The target is a DUF982 domain-containing protein from Phyllobacterium: MDDVPFQSLVLRPARRGKPRHVSSVGQALAFLKNDWTHKQGPACLRAKLTCTGALEGHFSPVEARAAFLDALLDAGIRVEEGNTTFMETLTNTLRAVRE

The starting binder is an antibody Fv: VH: EVQLVESGGGLIQPGGSLRLSCVVSGFTSNNFLESWIRQAPGKGLEWVSVIIGSRVTVYADSVKGRFTISRDSSQNTLYLQMNSLRAEDTAVYYCARYDNYGFAWGQGTLVTVSS VL: DIQMTQSPSPLSASVGDRVTITCQASQDIFHDLNWYQQKPGKAPKLLIHDATTLQAGVPSRFSGSGSGTDFTFTISSLQPEDIATYYCQQLSGIPFTFGGGTKVEIK

Modelled complex:
Amino acid sequence: MDDVPFQSLVLRPARRGKPRHVSSVGQALAFLKNDWTHKQGPACLRAKLTCTGALEGHFSPVEARAAFLDALLDAGIRVEEGNTTFMETLTNTLRAVRE
Amino acid sequence: EVQLVESGGGLIQPGGSLRLSCVVSGFTSNNFLESWIRQAPGKGLEWVSVIIGSRVTVYADSVKGRFTISRDSSQNTLYLQMNSLRAEDTAVYYCARYDNYGFAWGQGTLVTVSS
Amino acid sequence: DIQMTQSPSPLSASVGDRVTITCQASQDIFHDLNWYQQKPGKAPKLLIHDATTLQAGVPSRFSGSGSGTDFTFTISSLQPEDIATYYCQQLSGIPFTFGGGTKVEIK
């Protein structure tokens, strides 16, 4: 089962600790299954099912990312977007327009 | 509390069609999953289908191509359209919902497929 | 499909006995397992979700343990009202399969 990338998310711990980078559906699913320390509420279950479905071709990676983000926010986990690829794309687009 | 009430069961001949309804009432949230589960007389529970976010539908292999799960958000009602019914589809059909206010099952509706 | 093997079935015990029911998954399901109680003629009722978490209002004599492939449901002191069939269900992968059930009877 091939992993599917998406625009990365950076999970920030509330206290000292290393930020977690999640940039694929497979990484999101692994986090939900292996590293989840919060209540398994419906948002978490929905995220696991949507990520599994995305790996099986039922959802886009964007839908899986959105479901994962909803679960993180429902659990009160602080999240920021990781933008390296996004910033590169924006930079290239602006350069093309200017000249 | 969330309450679920199934309806639409009955006696039907093989090859026939039925549509089951499950009316969801009480305080609900947008973050939910809804399923159909069935139980043949004297047998165990069998998952039939789930709808996720009103877009994605997934089915057990035994009902794929014959059953369709759907939802009407304006009436807060879950449906199961059952076509090409077979004797082995005879069961009590339950709807179930999991959301931020809890996990609930309906009381079930009996579908009997017999000549 | 993930197969769930539930044992024993049936089970007879006396009031006050410790009752243990097991479920074994055919692959790692982590902790994505529910336990349900179904009394005759009634809809199932969720007792335990996420393998170990007791639903609000469920008596403390019920408990769940395990992760991965091996799971245990325990009634610490069987009561007459606990006569029912108990099911496990995995929620780790589609389709969300149930165990075959364990009918608990008072002898």

The site is a largely helical surface. At its centre, target Leu45 and Leu49 meet hydrophobic side chains from both antibody chains, while target Lys48 and Glu63 form salt bridges with VL Asp32 and VH Arg55. Binder residues are marked VH or VL and numbered sequentially along each chain. All structures and binding effects here are computed, not measured. Each trial alters the working design, the best so far, and its swaps are kept only if they improve on it.

What happens with VH Phe32 to Pro and VL Asp32 to Asn? The modelled interface deteriorates. VH Phe32 only grazes target Arg46 beforehand, whereas VL Asp32 pairs with target Lys48. Losing that charge may matter, but the variant has no reliable pose to check.

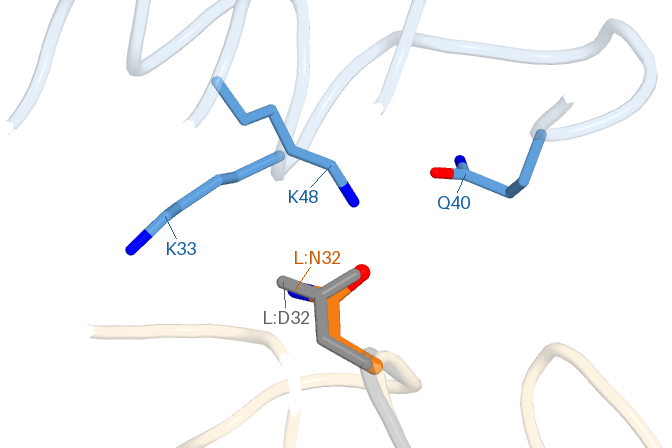
VL Asp32 to Asn, overlaid on the earlier pose, with the old side chain gray, the new orange, and target Lys33, Gln40 and Lys48 blue. Here and below, any dashes link polar atoms that lie close in one sampled model; the discussion ignores those that don't recur across predictions.

How about VH Leu33 to Ser with VH Arg55 to Lys? The modelled interaction gets weaker. The leucine rests against target Leu45, Arg46 and Leu49, a patch that small, polar serine probably cannot cover. Lysine keeps the charge facing target Glu63, though the new contacts are uncertain.

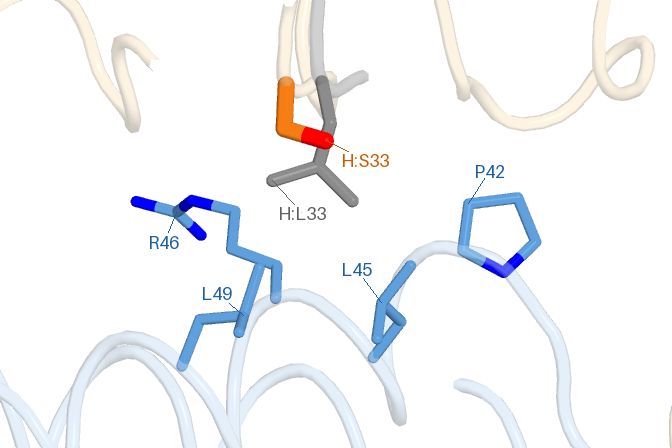
VH Leu33 to Ser beside target Pro42, Leu45, Arg46 and Leu49.

Do VH Tyr98 to Arg and VH Asp99 to Phe help? No, the modelled interface deteriorates. The tyrosine lies on target Gly41, Pro42 and Leu45, and the aspartate skims Pro42. Without a trustworthy new pose, the cause stays open.

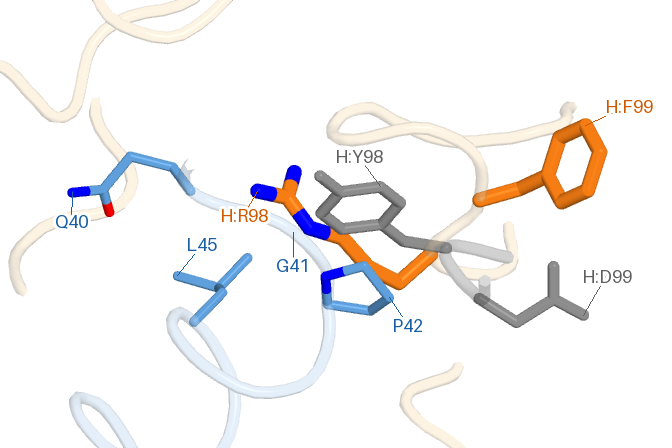
VH Tyr98 to Arg and Asp99 to Phe, overlaid on the earlier pose near target Gly41, Pro42 and Leu45.

What comes of VH Tyr98 to Ile with VL Phe30 to Glu? The modelled interaction is about unchanged. The binder shifts, isoleucine meets target Pro42, Leu45 and Arg46, and glutamate turns a packing contact with target Lys33 into a salt bridge. The bridges to target Lys48 and Glu63 disappear, so gains and losses may cancel.

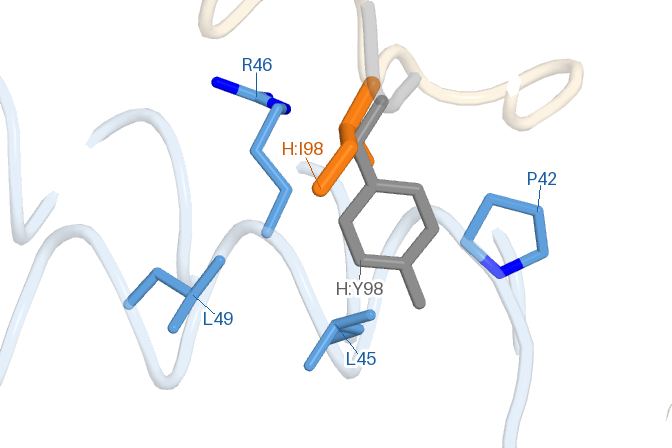
VH Tyr98 to Ile near target Pro42, Leu45 and Arg46, with the old binder overlaid on the new pose.

Does pairing VH Gly53 to Ala with VL Phe30 to Tyr matter? The modelled interface holds roughly level. Both are modest changes, at positions that brush target Arg46 and lean on target Lys33 respectively, but the variant cannot be placed with confidence.

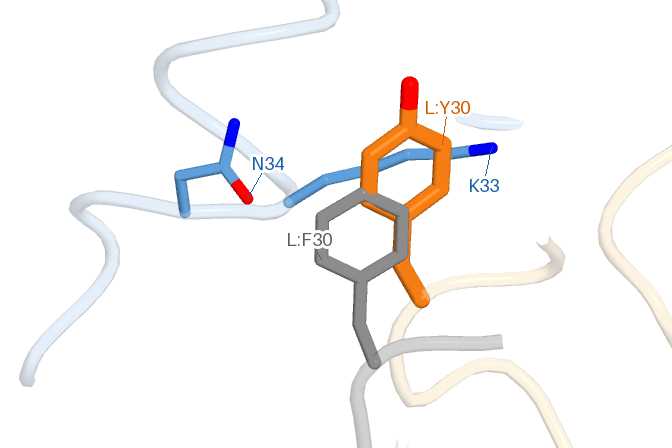
VL Phe30 to Tyr beside target Lys33 and Asn34.

What do VH Ser54 to Pro and VL Phe96 to Gln bring? The modelled interface improves greatly, and both enter the working design. Their own contacts don't explain it: VH position 54 has no steady partner before or after, and glutamine only skims target Leu45 and Leu49, where phenylalanine pressed on Leu49. Elsewhere, VH Asn31 and VH Ile52 gain hydrogen bonds to target Arg46, and VH Val58 reaches target Phe59. Proline may stiffen its loop usefully, but neither swap is tested alone.

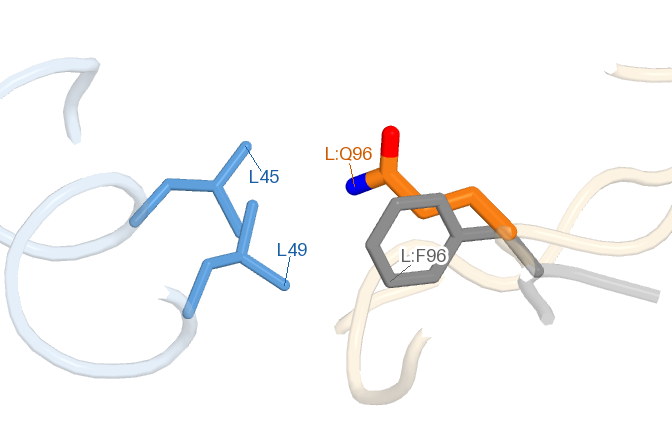
VL Phe96 to Gln beside target Leu45 and Leu49.

And VH Tyr98 to Leu with VL Ser92 to Ile? The modelled interaction weakens. Isoleucine adds packing on target Lys48, but leucine gives up the tyrosine's patch and barely reaches target Leu49. The binder moves and VH Asn31 loses target Ala43 and Arg46, which may outweigh the gains.

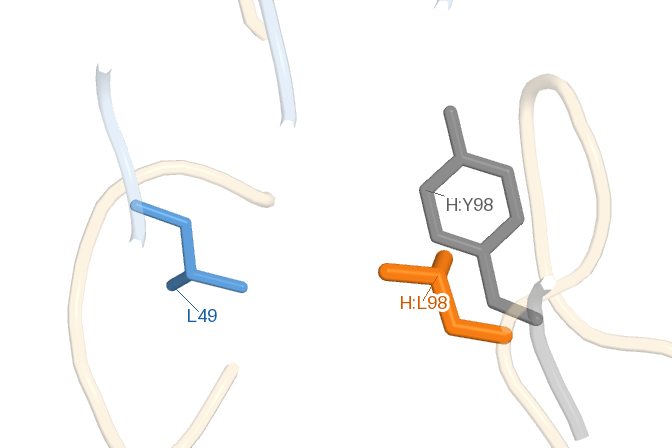
VH Tyr98 to Leu near target Leu49, with the old binder overlaid on the new pose.

How do VH Asn30 to Trp and VL Asp32 to Thr fare? The modelled interface deteriorates sharply. The asparagine has no steady contact to lose, while threonine cannot form the salt bridge to target Lys48. No dependable pose emerges, so tryptophan's bulk remains a suspect too.

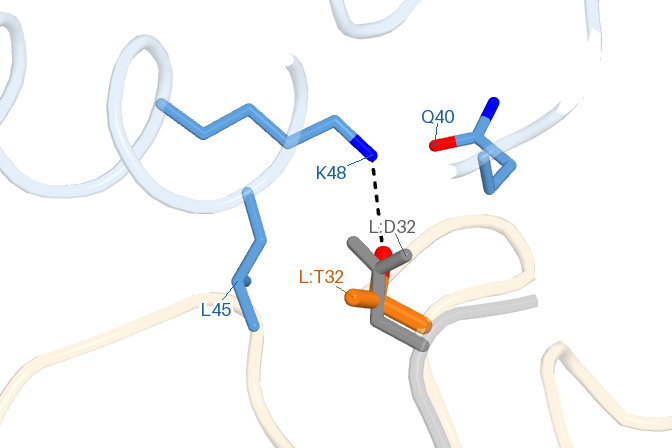
VL Asp32 to Thr beside target Gln40, Leu45 and Lys48.

What follows from VH Gly53 to Thr and VL Gly93 to Arg? The modelled interaction gets stronger, and both swaps are kept. Where the glycines hardly touch the target, threonine now lies against target Arg46, and arginine rests on target Thr52 and forms a salt bridge with target Glu56. VH Asn31 also gains a hydrogen bond to target Asp74. Both new side chains appear to fill unused space.

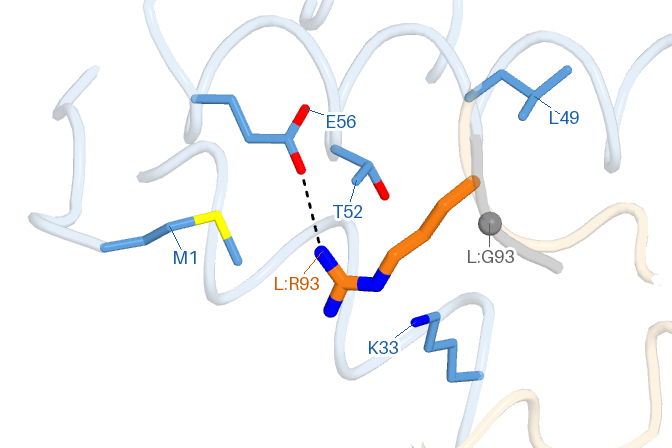
VL Gly93 to Arg beside target Leu49, Thr52 and Glu56.

Is anything gained by VH Arg55 to Ala with VL Asp32 to Pro? No, the modelled interface deteriorates. The salt bridges to target Glu63 and Lys48 both vanish, and VH Thr53 comes off target Arg46. Lost charge pairing is a likely cause.

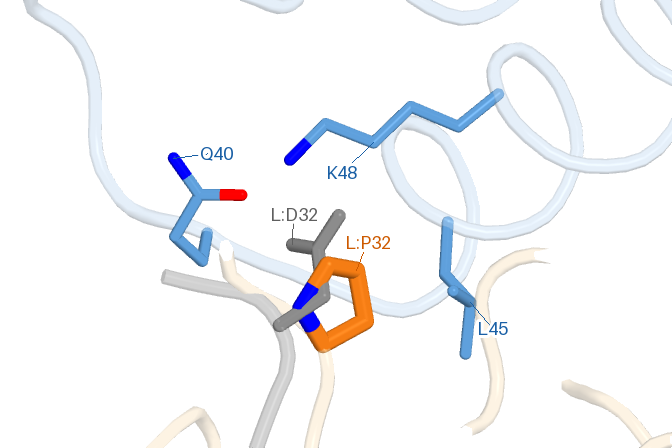
VL Asp32 to Pro beside target Gln40, Leu45 and Lys48.

Where do VH Asn31 to Pro and VH Asp99 to Gly lead? To a much weaker modelled interaction. The asparagine touches target Ala43 and hydrogen-bonds to target Arg46 and Asp74; proline, which cannot donate a hydrogen bond, keeps none of this. Glycine skims target Pro42 as aspartate did. The pose shifts and backbone hydrogen bonds to target Arg46 break, suggesting that this polar network helps seat the binder.

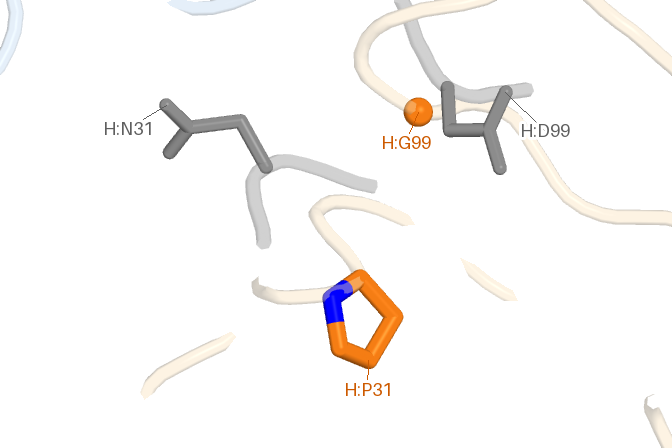
VH Asn31 to Pro and Asp99 to Gly, with the old binder overlaid on the new pose.

What about VH Phe32 to Asp with VL Asp32 to Tyr? The modelled interface deteriorates badly. The original residues supply a backbone hydrogen bond to target Arg46 and the bridge to target Lys48. Bulky, neutral tyrosine cannot replace that bridge, though the new pose is too uncertain to assign blame.

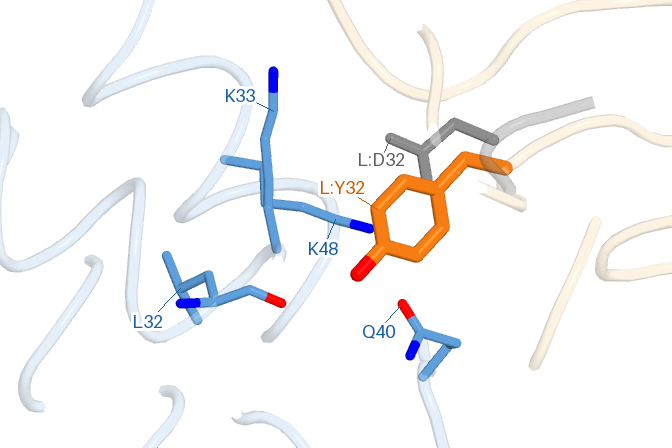
VL Asp32 to Tyr, overlaid on the earlier pose near target Lys33, Gln40 and Lys48.

How does the design take VH Leu33 to Ser with VL Leu91 to Phe? The modelled interaction gets far weaker. Both leucines sit against target Leu45, so shrinking one and enlarging the other plausibly spoils a snug fit. The new contacts are unresolved.

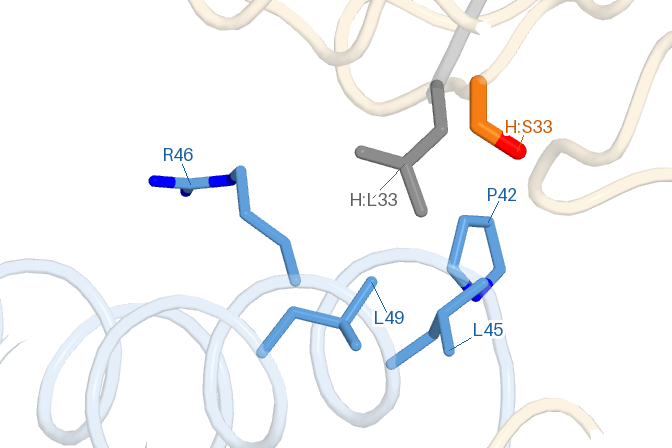
VH Leu33 to Ser among target Pro42, Leu45, Arg46 and Leu49.

What is the effect of VH Ile52 to Leu and VH Tyr98 to Asp? The modelled interface improves, and the working design takes both. Leucine keeps isoleucine's contacts with target Arg46 and Phe59 and adds target Leu49 and Thr50, perhaps because it branches farther from the backbone. Aspartate retains only target Pro42 from the tyrosine's patch. VH Asn31 also trades its hydrogen bond to target Arg46 for one to the backbone of target Ala43. Neither swap can be credited alone.

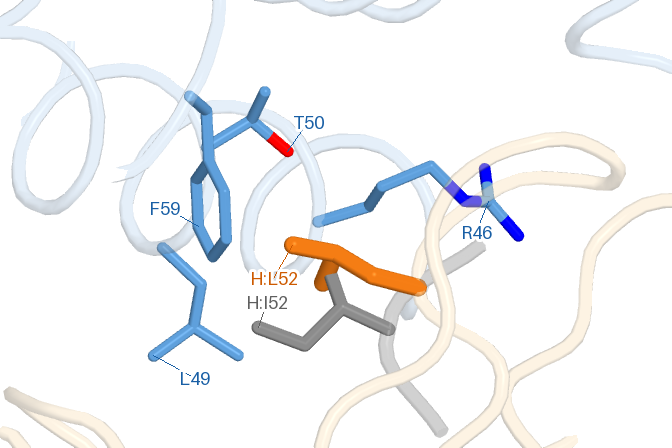
VH Ile52 to Leu beside target Arg46, Leu49, Thr50 and Phe59.

Do VH Leu33 to Ile and VH Thr53 to Ser make a difference? The modelled interaction stays much the same. Isoleucine covers target Pro42, Leu45 and Arg46 as leucine does. Serine gives up packing on target Arg46 but keeps threonine's hydrogen bond to target Glu63, so the similar chemistry seems to suffice.

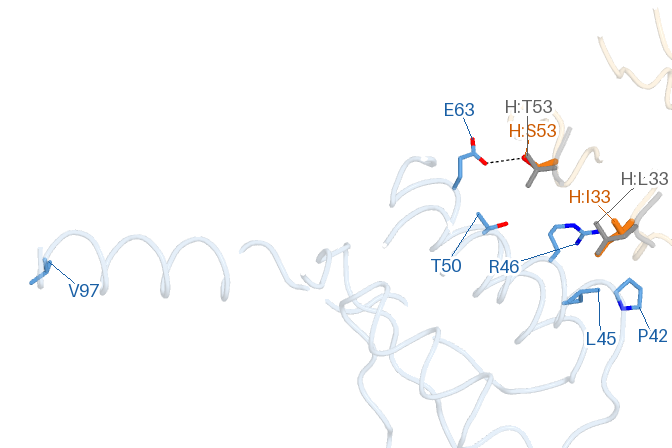
VH Leu33 to Ile and Thr53 to Ser beside target Pro42, Leu45, Arg46 and Glu63.

What results from VH Asp98 to Phe with VH Asp99 to Ser? The modelled interface is essentially unchanged, so neither is kept. The ring regains target Gly41 and Leu45, while serine still only brushes target Pro42. New contacts form elsewhere with target Arg98, but VH Leu52 loses packing on target Arg46 and Thr50, possibly an even trade.

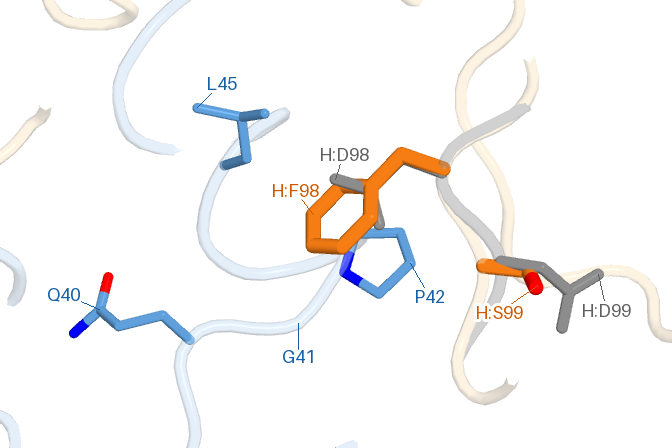
VH Asp98 to Phe and Asp99 to Ser beside target Gly41, Pro42 and Leu45.

The best design overall is: VH: EVQLVESGGGLIQPGGSLRLSCVVSGFTSNNFLESWIRQAPGKGLEWVSVILTPRVTVYADSVKGRFTISRDSSQNTLYLQMNSLRAEDTAVYYCARDDNYGFAWGQGTLVTVSS VL: DIQMTQSPSPLSASVGDRVTITCQASQDIFHDLNWYQQKPGKAPKLLIHDATTLQAGVPSRFSGSGSGTDFTFTISSLQPEDIATYYCQQLSRIPQTFGGGTKVEIK

It carries VH Ile52 to Leu, Gly53 to Thr, Ser54 to Pro and Tyr98 to Asp, plus VL Gly93 to Arg and Phe96 to Gln. Its modelled interaction is far stronger than the starting design's, and its interface is confidently predicted.

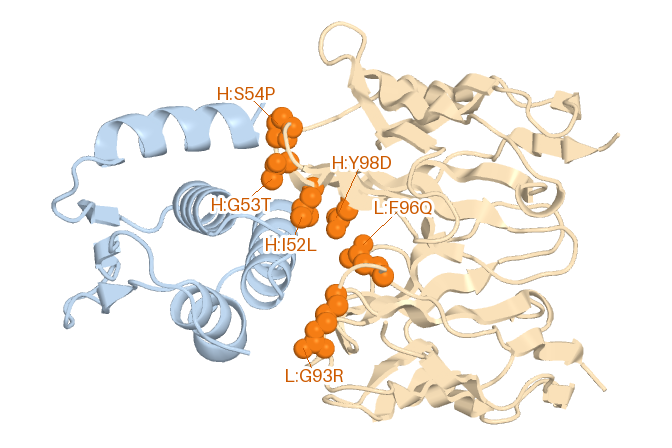
The final complex, with the target pale blue, the binder pale orange and the changed side chains as orange spheres.

The predictions favor a hydrophobic centre ringed by polar partners, although paired swaps make any single position's role an inference. Target Pro42, Leu45, Leu49 and Phe59 suit aliphatic side chains: leucine or isoleucine at VH 33, leucine at VH 52 and valines at VH 56 and 58. Target Arg46 takes backbone hydrogen bonds at VH 32 and 52. Around these, the models favor VH Asn31 for target Ala43 and Asp74, a small hydroxyl side chain at VH 53 for target Glu63, VL Asp32 for target Lys48 and VL Arg93 for target Glu56. VH Pro54 and VL Gln96 are best kept together, while VH 98 needs no aromatic ring.

The swaps to avoid are serine at VH 33, proline at VH 31 and neutral replacements for VL Asp32, since every trial containing one has weaker predicted binding.